We start with a 70-residue minibinder and its target, a tRNA adenosine deaminase-associated protein from Thermomonosporaceae, or possibly one domain of it.

Here is the target: MSYFAAVFARTPQGWVGAEAVLAEAEHADDVADLMREAAVESYGDPVVLLAEADDDWFAIVRLDGEDEPRAYVSTVREDGLGSLFQQLVGEIPDGDPGGDPGLLDDLGLAAERVSDLGERALPGDALLAVAEQAGFGEEFDRLRD

And here is the starting design: SEQEKENLKAFEAKVKEILKEKKKLKGKLSKKELRRFVIKKQGSLLKVAKALGIDFEIFKKHAKELKANI

Backbone model:
Amino acid sequence: MSYFAAVFARTPQGWVGAEAVLAEAEHADDVADLMREAAVESYGDPVVLLAEADDDWFAIVRLDGEDEPRAYVSTVREDGLGSLFQQLVGEIPDGDPGGDPGLLDDLGLAAERVSDLGERALPGDALLAVAEQAGFGEEFDRLRD
Amino acid sequence: SEQEKENLKAFEAKVKEILKEKKKLKGKLSKKELRRFVIKKQGSLLKVAKALGIDFEIFKKHAKELKANI
Repeated sequence: MSYFAAVFARTPQGWVGAEAVLAEAEHADDVADLMREAAVESYGDPVVLLAEADDDWFAIVRLDGEDEPRAYVSTVREDGLGSLFQQLVGEIPDGDPGGDPGLLDDLGLAAERVSDLGERALPGDALLAVAEQAGFGEEFDRLRD
Repeated sequence: SEQEKENLKAFEAKVKEILKEKKKLKGKLSKKELRRFVIKKQGSLLKVAKALGIDFEIFKKHAKELKANI
């Protein structure tokens, strides 16, 4: 399975981003821990994780301090890397979208827009659109190079 | 400023509260469980720090302290 994942944190000096290594993650809590560590290291708030796999699905995860993570998944998969994100969005049938498409609304990305990307865009194109509209497109492009 | 001093005191009180809780749990939790508790509390402390306008270097010092001796 081929995947791309990155974490972005909003700091007083702007957004900072880094690739996220999910190969050793076994549970949704591992994803939250990774994001929380990024927040602490950068003094960042919020933290947004973007992930996508094999033109099949993308996921958006958001962490705000001590709150539980919020997530949106374009297509839930029960197997492989997808199972991490299924755990974050709950008992959603394999193949269906899941979670909260409004999780980035305050960053300028309406719930309708996120849902439309999940239904119509290729995962990589969707993540680029999300990153650009939320304000960290340049950081996203740098990591995809 | 007087407000900045009050905010720092409130922040440091929260740090002390977390350290006290960590000490209570250290003999009761596994090493892995304690680490996860600390990471979650660092996130909580970060939100408090940003709300109170605490300097990043001060926050970072205390965040490191919370993770010590796990």

The binder lays its second helix against an acidic surface, where its Arg35, Arg36, Lys40 and Lys47 form salt bridges. Its Leu46, Ala49 and Lys50 gather around the target's Tyr43, joined by Phe56 and Phe59 from the third helix.

All the structures and effects here come from computation, not from experiment. Each step makes changes to the best design so far, which I'll call the parent.

## Step 1: Leu66→Ile

Leu66→Ile, in the binder's third helix, seems to leave predicted affinity intact. Neither side chain keeps in contact with the target, so trading one hydrophobic isomer for the other probably matters little. We keep the parent.

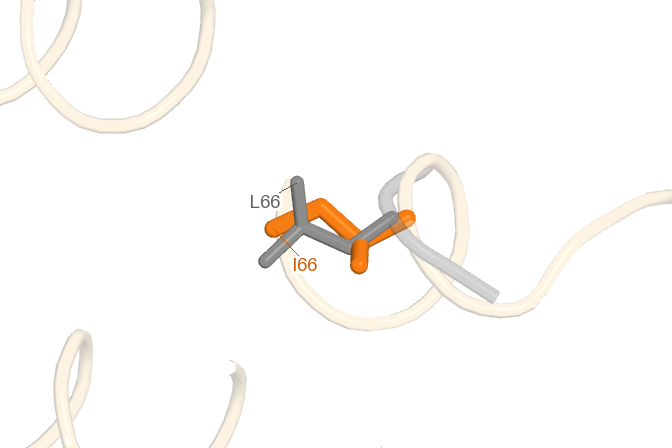
Leu66→Ile is shown with the old side chain in gray and the new in orange, while target residues, blue in other close-ups, are too distant to appear. In every panel, a dashed line is a polar contact in that particular model; the text goes by what most predictions agree on, which may be fewer bonds.

## Step 2: Leu46→Lys

For Leu46→Lys, the prediction is a major setback. The leucine rests against the target's Ala39 and Tyr43, and with lysine the binder can't be placed reliably. A charged group is probably a poor match for that nonpolar patch, and the leucine stays.

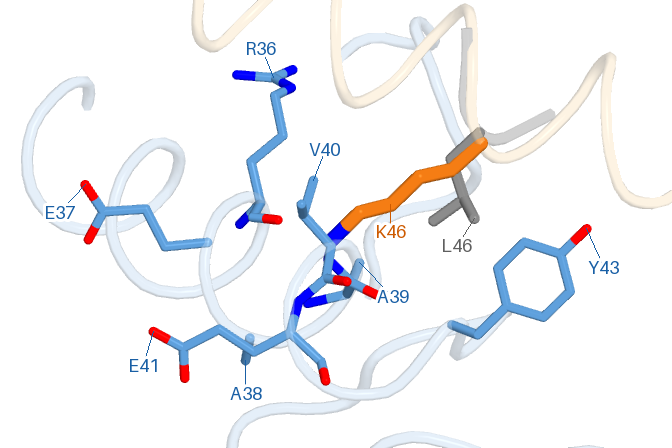
Leu46→Lys is overlaid on the parent's pose, near target Ala39, Val40 and Tyr43.

## Step 3: Lys40→Gln, Ile54→Met and Phe59→Tyr

Swapped into the parent, Lys40→Gln, Ile54→Met and Phe59→Tyr severely impair modelled binding. In the parent, Lys40 pairs with target Glu68, the loop residue Ile54 hydrogen-bonds through its backbone to target Tyr43, and Phe59 lies against target Val40 and Tyr43. The variant has no dependable pose, so we drop it without knowing which change is responsible.

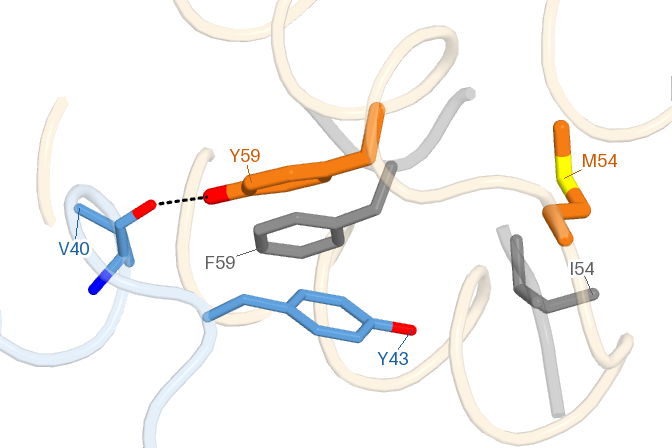
Phe59→Tyr and Ile54→Met appear beside target Val40 and Tyr43.

## Step 4: Val15→Ala, Leu46→Ala and Phe56→Pro

Together, Val15→Ala, Leu46→Ala and Phe56→Pro seem to diminish predicted affinity sharply. Val15, in the first helix, has no lasting target contact, but Leu46 and Phe56 both touch target Tyr43. Shrinking them may leave that ring poorly supported, although the variant's placement is too uncertain to tell. The parent stands.

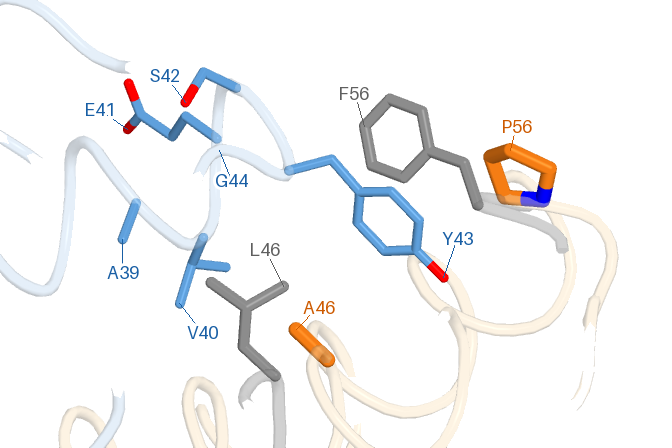
Leu46→Ala and Phe56→Pro are shown along the target stretch from Ala39 to Gly44.

## Step 5: Ile39→Leu, Ile54→Val and Phe59→Val

The computed verdict on Ile39→Leu, Ile54→Val and Phe59→Val is a large setback. The parent's Ile39 sits against Asp33, Arg36 and Glu37 on the target helix, while Ile54 and Phe59 engage target Tyr43. The replacements are all hydrophobic, yet no clear binding mode emerges, which suggests that shape matters somewhere in this set. None is kept.

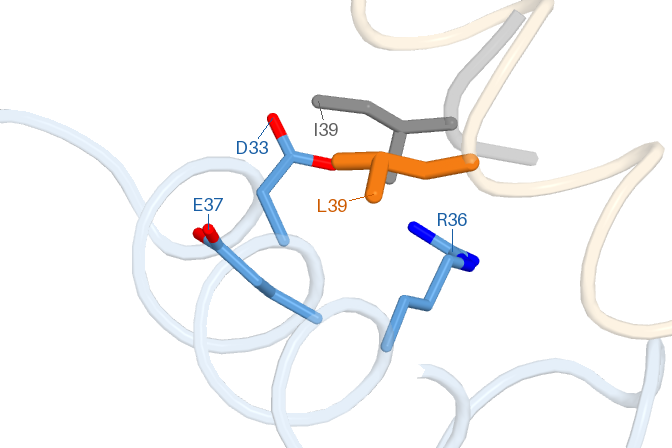
Ile39→Leu faces target Asp33, Arg36 and Glu37.

## Step 6: Lys40→Tyr, Asp55→Thr and Phe56→Pro

Introduced into the parent, Lys40→Tyr, Asp55→Thr and Phe56→Pro impair predicted binding. Tyrosine can't reproduce Lys40's salt bridge to target Glu68. Asp55 only grazes target Tyr43, whereas Phe56 packs against it. Without a trustworthy pose we can't separate these effects, and we stay with the parent.

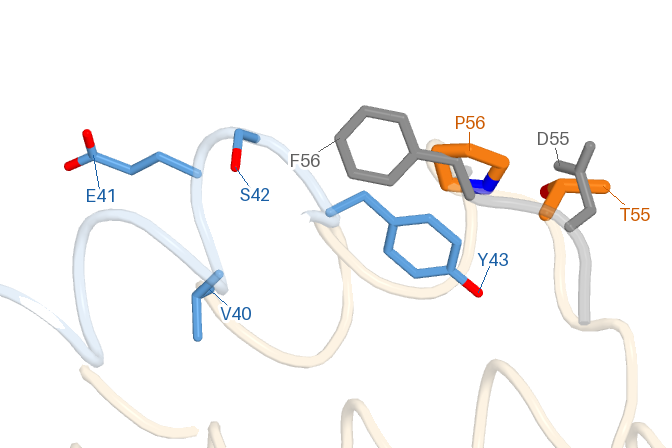
Phe56→Pro and Asp55→Thr are drawn with target Val40 through Tyr43.

## Step 7: Ala49→Val

Ala49→Val is expected to diminish affinity greatly. The alanine sits directly against target Tyr43, and the valine variant finds no convincing placement. My inference is that a branched side chain is too bulky for this space. We keep alanine.

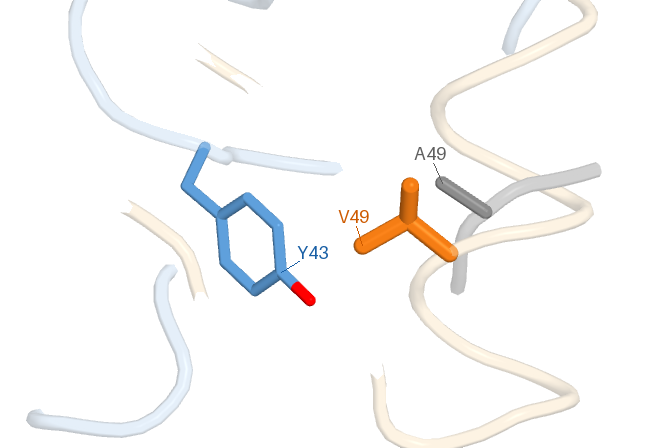
Ala49→Val is shown next to target Tyr43.

## Step 8: Phe56→Pro

For Phe56→Pro alone, the prediction is a roughly neutral change. Proline packs against target Tyr43, as phenylalanine does, and that apparently suffices in this parent. It also suggests that proline by itself doesn't account for steps 4 and 6. With no clear gain, phenylalanine stays.

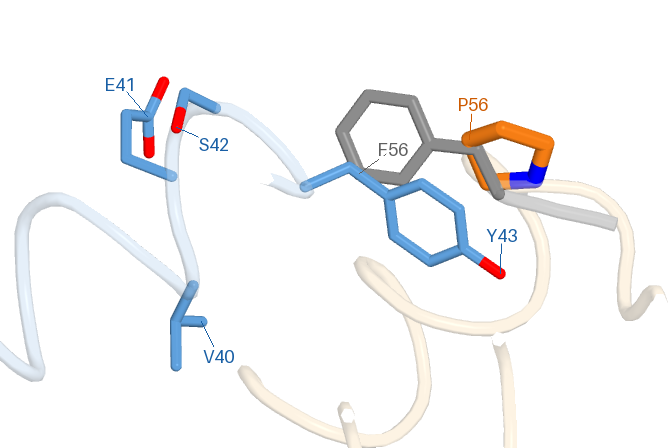
Phe56→Pro appears alongside target Val40, Glu41, Ser42 and Tyr43.

## Step 9: Arg36→His, Ile39→Asp and Lys40→Tyr

Placed in the parent, Arg36→His, Ile39→Asp and Lys40→Tyr badly impair computed binding. The binder's Arg36 forms salt bridges with target Asp29, Asp30 and Asp33, and the variant can't be positioned with any certainty. Removing positive charges while adding an acid near target Asp33 and Glu37 plausibly spoils the charge match, though no single change is isolated. We discard the set.

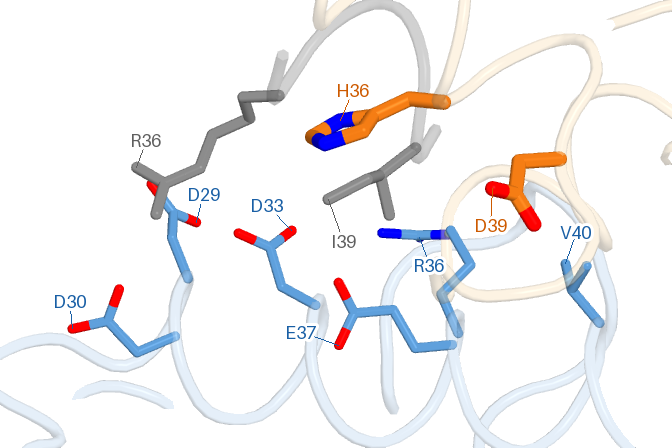
Arg36→His and Ile39→Asp are superimposed on the parent's pose, near target Asp29, Asp30, Asp33 and Glu37.

## Step 10: Lys5→Glu, Ala10→Glu and Lys60→Leu

Together, Lys5→Glu, Ala10→Glu and Lys60→Leu seem to enhance predicted affinity. None of the old residues holds a contact with the target, nor do the new glutamates in the first helix. Leu60 just brushes target Val40 and Glu41, and the binder's Phe56 now packs against that Glu41 too. The third helix may sit more snugly, but we can't credit any one change. This becomes the parent.

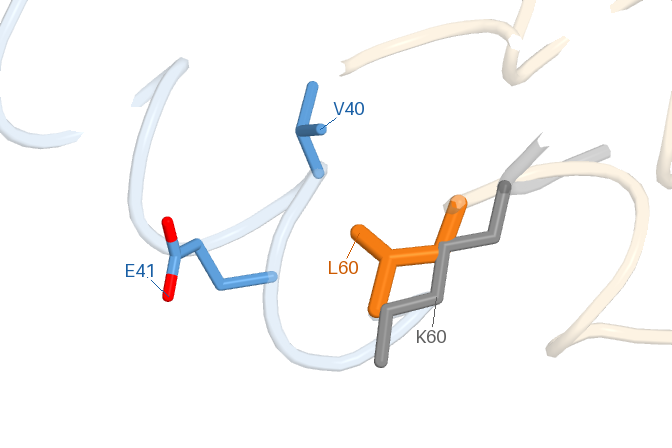
Lys60→Leu is shown with target Val40 and Glu41.

## Step 11: Phe56→Pro

In the new parent, Phe56→Pro comes out as a large predicted setback. Phenylalanine here spans target Glu41, Ser42 and Tyr43, while proline reaches only the tyrosine. The same change was neutral in step 8, so the likely lesson is that its cost depends on how much the ring is already doing. We retain Phe56.

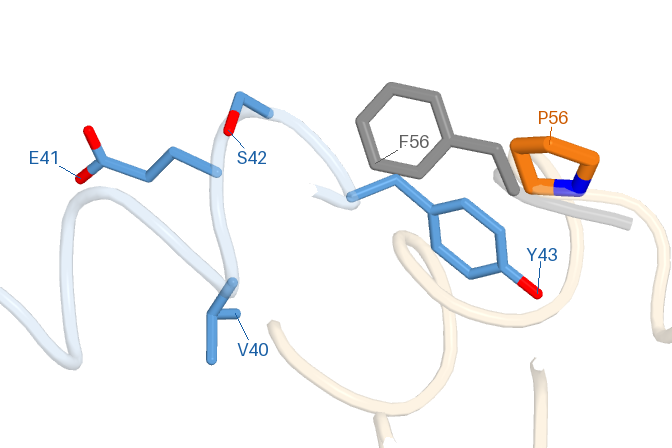
Phe56→Pro is seen against target Val40 through Tyr43.

## Step 12: Ser44→Glu, Leu46→Lys and Phe56→Pro

Swapped into the parent, Ser44→Glu, Leu46→Lys and Phe56→Pro weaken modelled binding. Ser44 hydrogen-bonds to target Glu66, which the new glutamate hardly reaches, perhaps because like charges repel. Lys46 keeps target Tyr43 and bonds to the backbone of target Gly44, but gives up target Ala39. Pro56 again touches only the tyrosine.

Elsewhere, the binder's Lys32 and Lys67 gain salt bridges to target Asp30 and Glu41, respectively, while target Tyr43 loses its packing with Ala49 and its hydrogen bonds with Lys50 and Ile54. The new pairings apparently don't make up for that looser grip, and the parent stands.

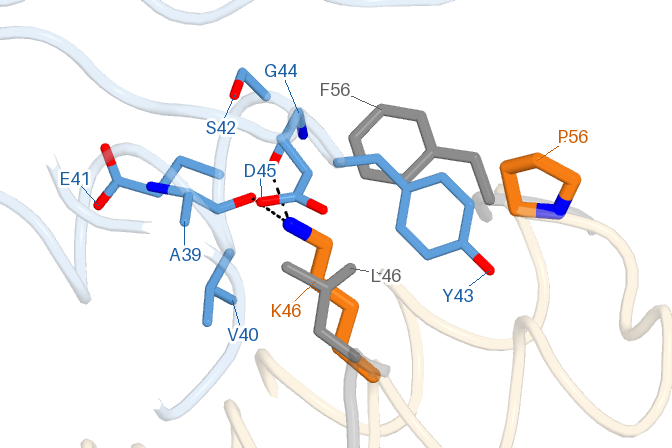
Leu46→Lys and Phe56→Pro are drawn beside target Ala39 through Asp45.

## Step 13: Gly43→Val

Gly43→Val, in the binder's second helix, seems to enhance predicted affinity substantially. Glycine only skims the surface, whereas valine packs against target Arg36, Gly65 and Glu66, probably filling a gap between a target helix and loop. The binder's Lys40 also comes to rest on target Arg36, despite their like charges, and its Arg35 loses the salt bridge to target Glu37. The added packing appears to outweigh those costs, and we carry Val43 forward.

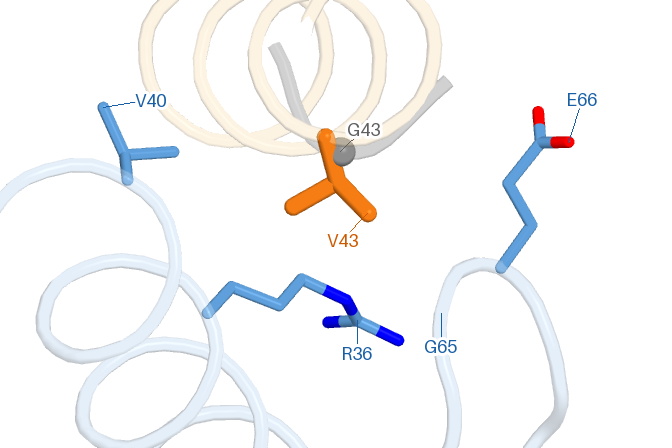
Gly43→Val sits among target Arg36, Val40, Gly65 and Glu66.

## Step 14: Leu46→Phe

For Leu46→Phe, the computed result is a severe setback. Leucine fits against target Ala39 and Tyr43, but phenylalanine leaves the complex without a well-defined arrangement. It is still hydrophobic, so the trouble is probably its size or flat shape. Leucine stays.

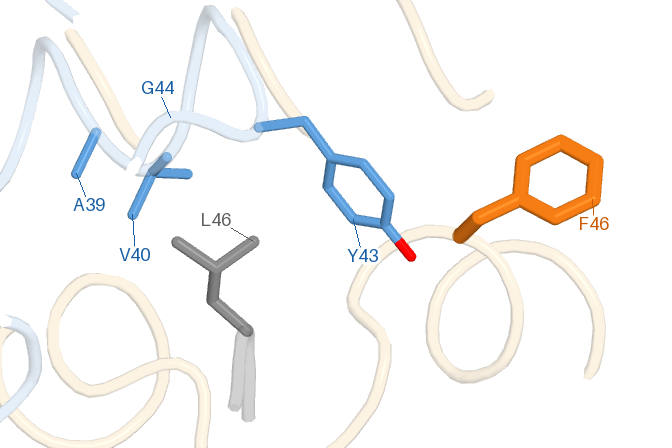
Leu46→Phe is laid over the parent's pose, with target Ala39, Val40, Tyr43 and Gly44.

## Step 15: Leu46→Tyr

Put into the same parent, Leu46→Tyr strongly impairs predicted binding. Again we lose leucine's fit against target Ala39 and Tyr43, and no reliable pose takes its place. Taken with lysine and phenylalanine, this points to a site that prefers a medium-sized aliphatic side chain. We keep the parent.

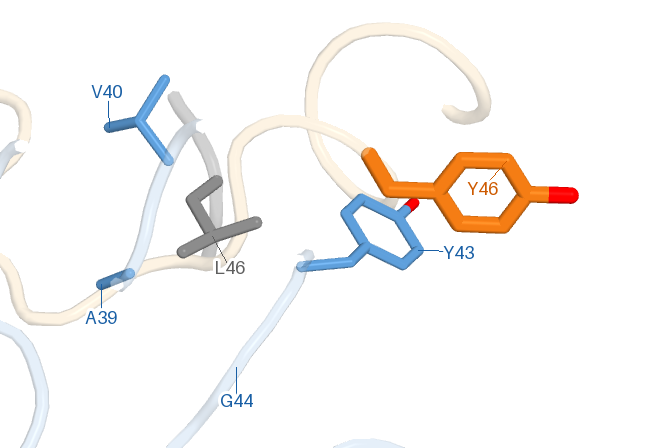
Leu46→Tyr is overlaid on the parent's pose, beside target Ala39, Val40, Tyr43 and Gly44.

## Step 16: Lys50→Glu

Lys50→Glu is expected to diminish affinity steeply. The lysine lies along target Tyr43 and hydrogen-bonds to its backbone, while the variant's position is uncertain. Glutamate's side chain can't donate that bond, and nearby target Asp45 may repel it. Lysine stays.

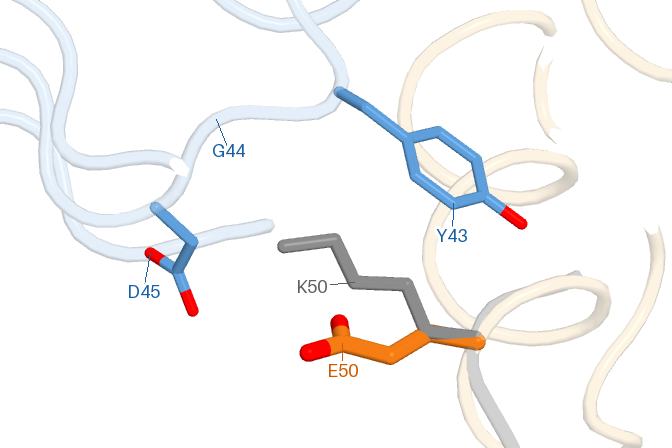
Lys50→Glu is superimposed on the parent's pose, near target Tyr43, Gly44 and Asp45.

## What this target wants

The best design overall comes from step 13. It carries Lys5→Glu, Ala10→Glu, Gly43→Val and Lys60→Leu, and it is predicted to bind far better than the start, through a confidently modelled interface.

Here is its sequence: SEQEEENLKEFEAKVKEILKEKKKLKGKLSKKELRRFVIKKQVSLLKVAKALGIDFEIFLKHAKELKANI

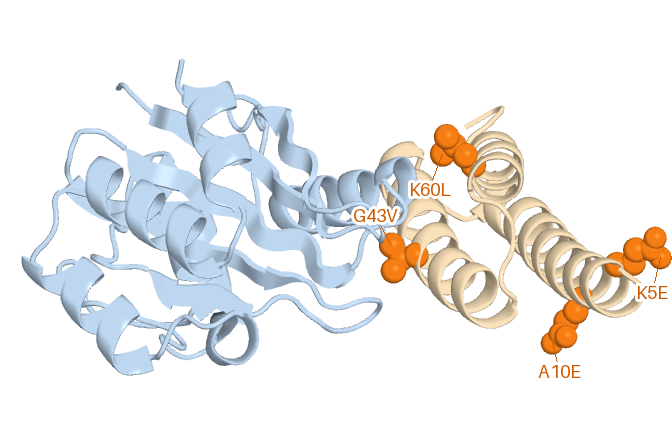
The whole final complex shows the target in pale blue and the binder in pale orange, with orange spheres marking side chains that differ from the start.

The predictions favor a close fit around the target's Tyr43. On the binder, that means an aliphatic leucine at 46, a small alanine at 49, a hydrogen-bonding lysine at 50 and, in the improved design, an aromatic ring at 56. They also favor valine over glycine at binder position 43, the clearest gain from a single change.

Around that core, the favored design keeps the binder's Ile39 and Phe59 for packing, Ser44 and the Ile54 backbone for hydrogen bonds, and positive Lys32, Arg36, Lys47 and Lys67 facing target acids. The evidence here is softer, because these positions were changed only in groups or not at all. The binder's Glu5, Glu10 and Leu60 are likewise supported only as a set.

So, to follow the predictions, avoid a charged or aromatic residue at binder position 46, extra bulk at 49, an acid at 50 and proline at 56, and be wary of trading the fit around the target's tyrosine for extra salt bridges.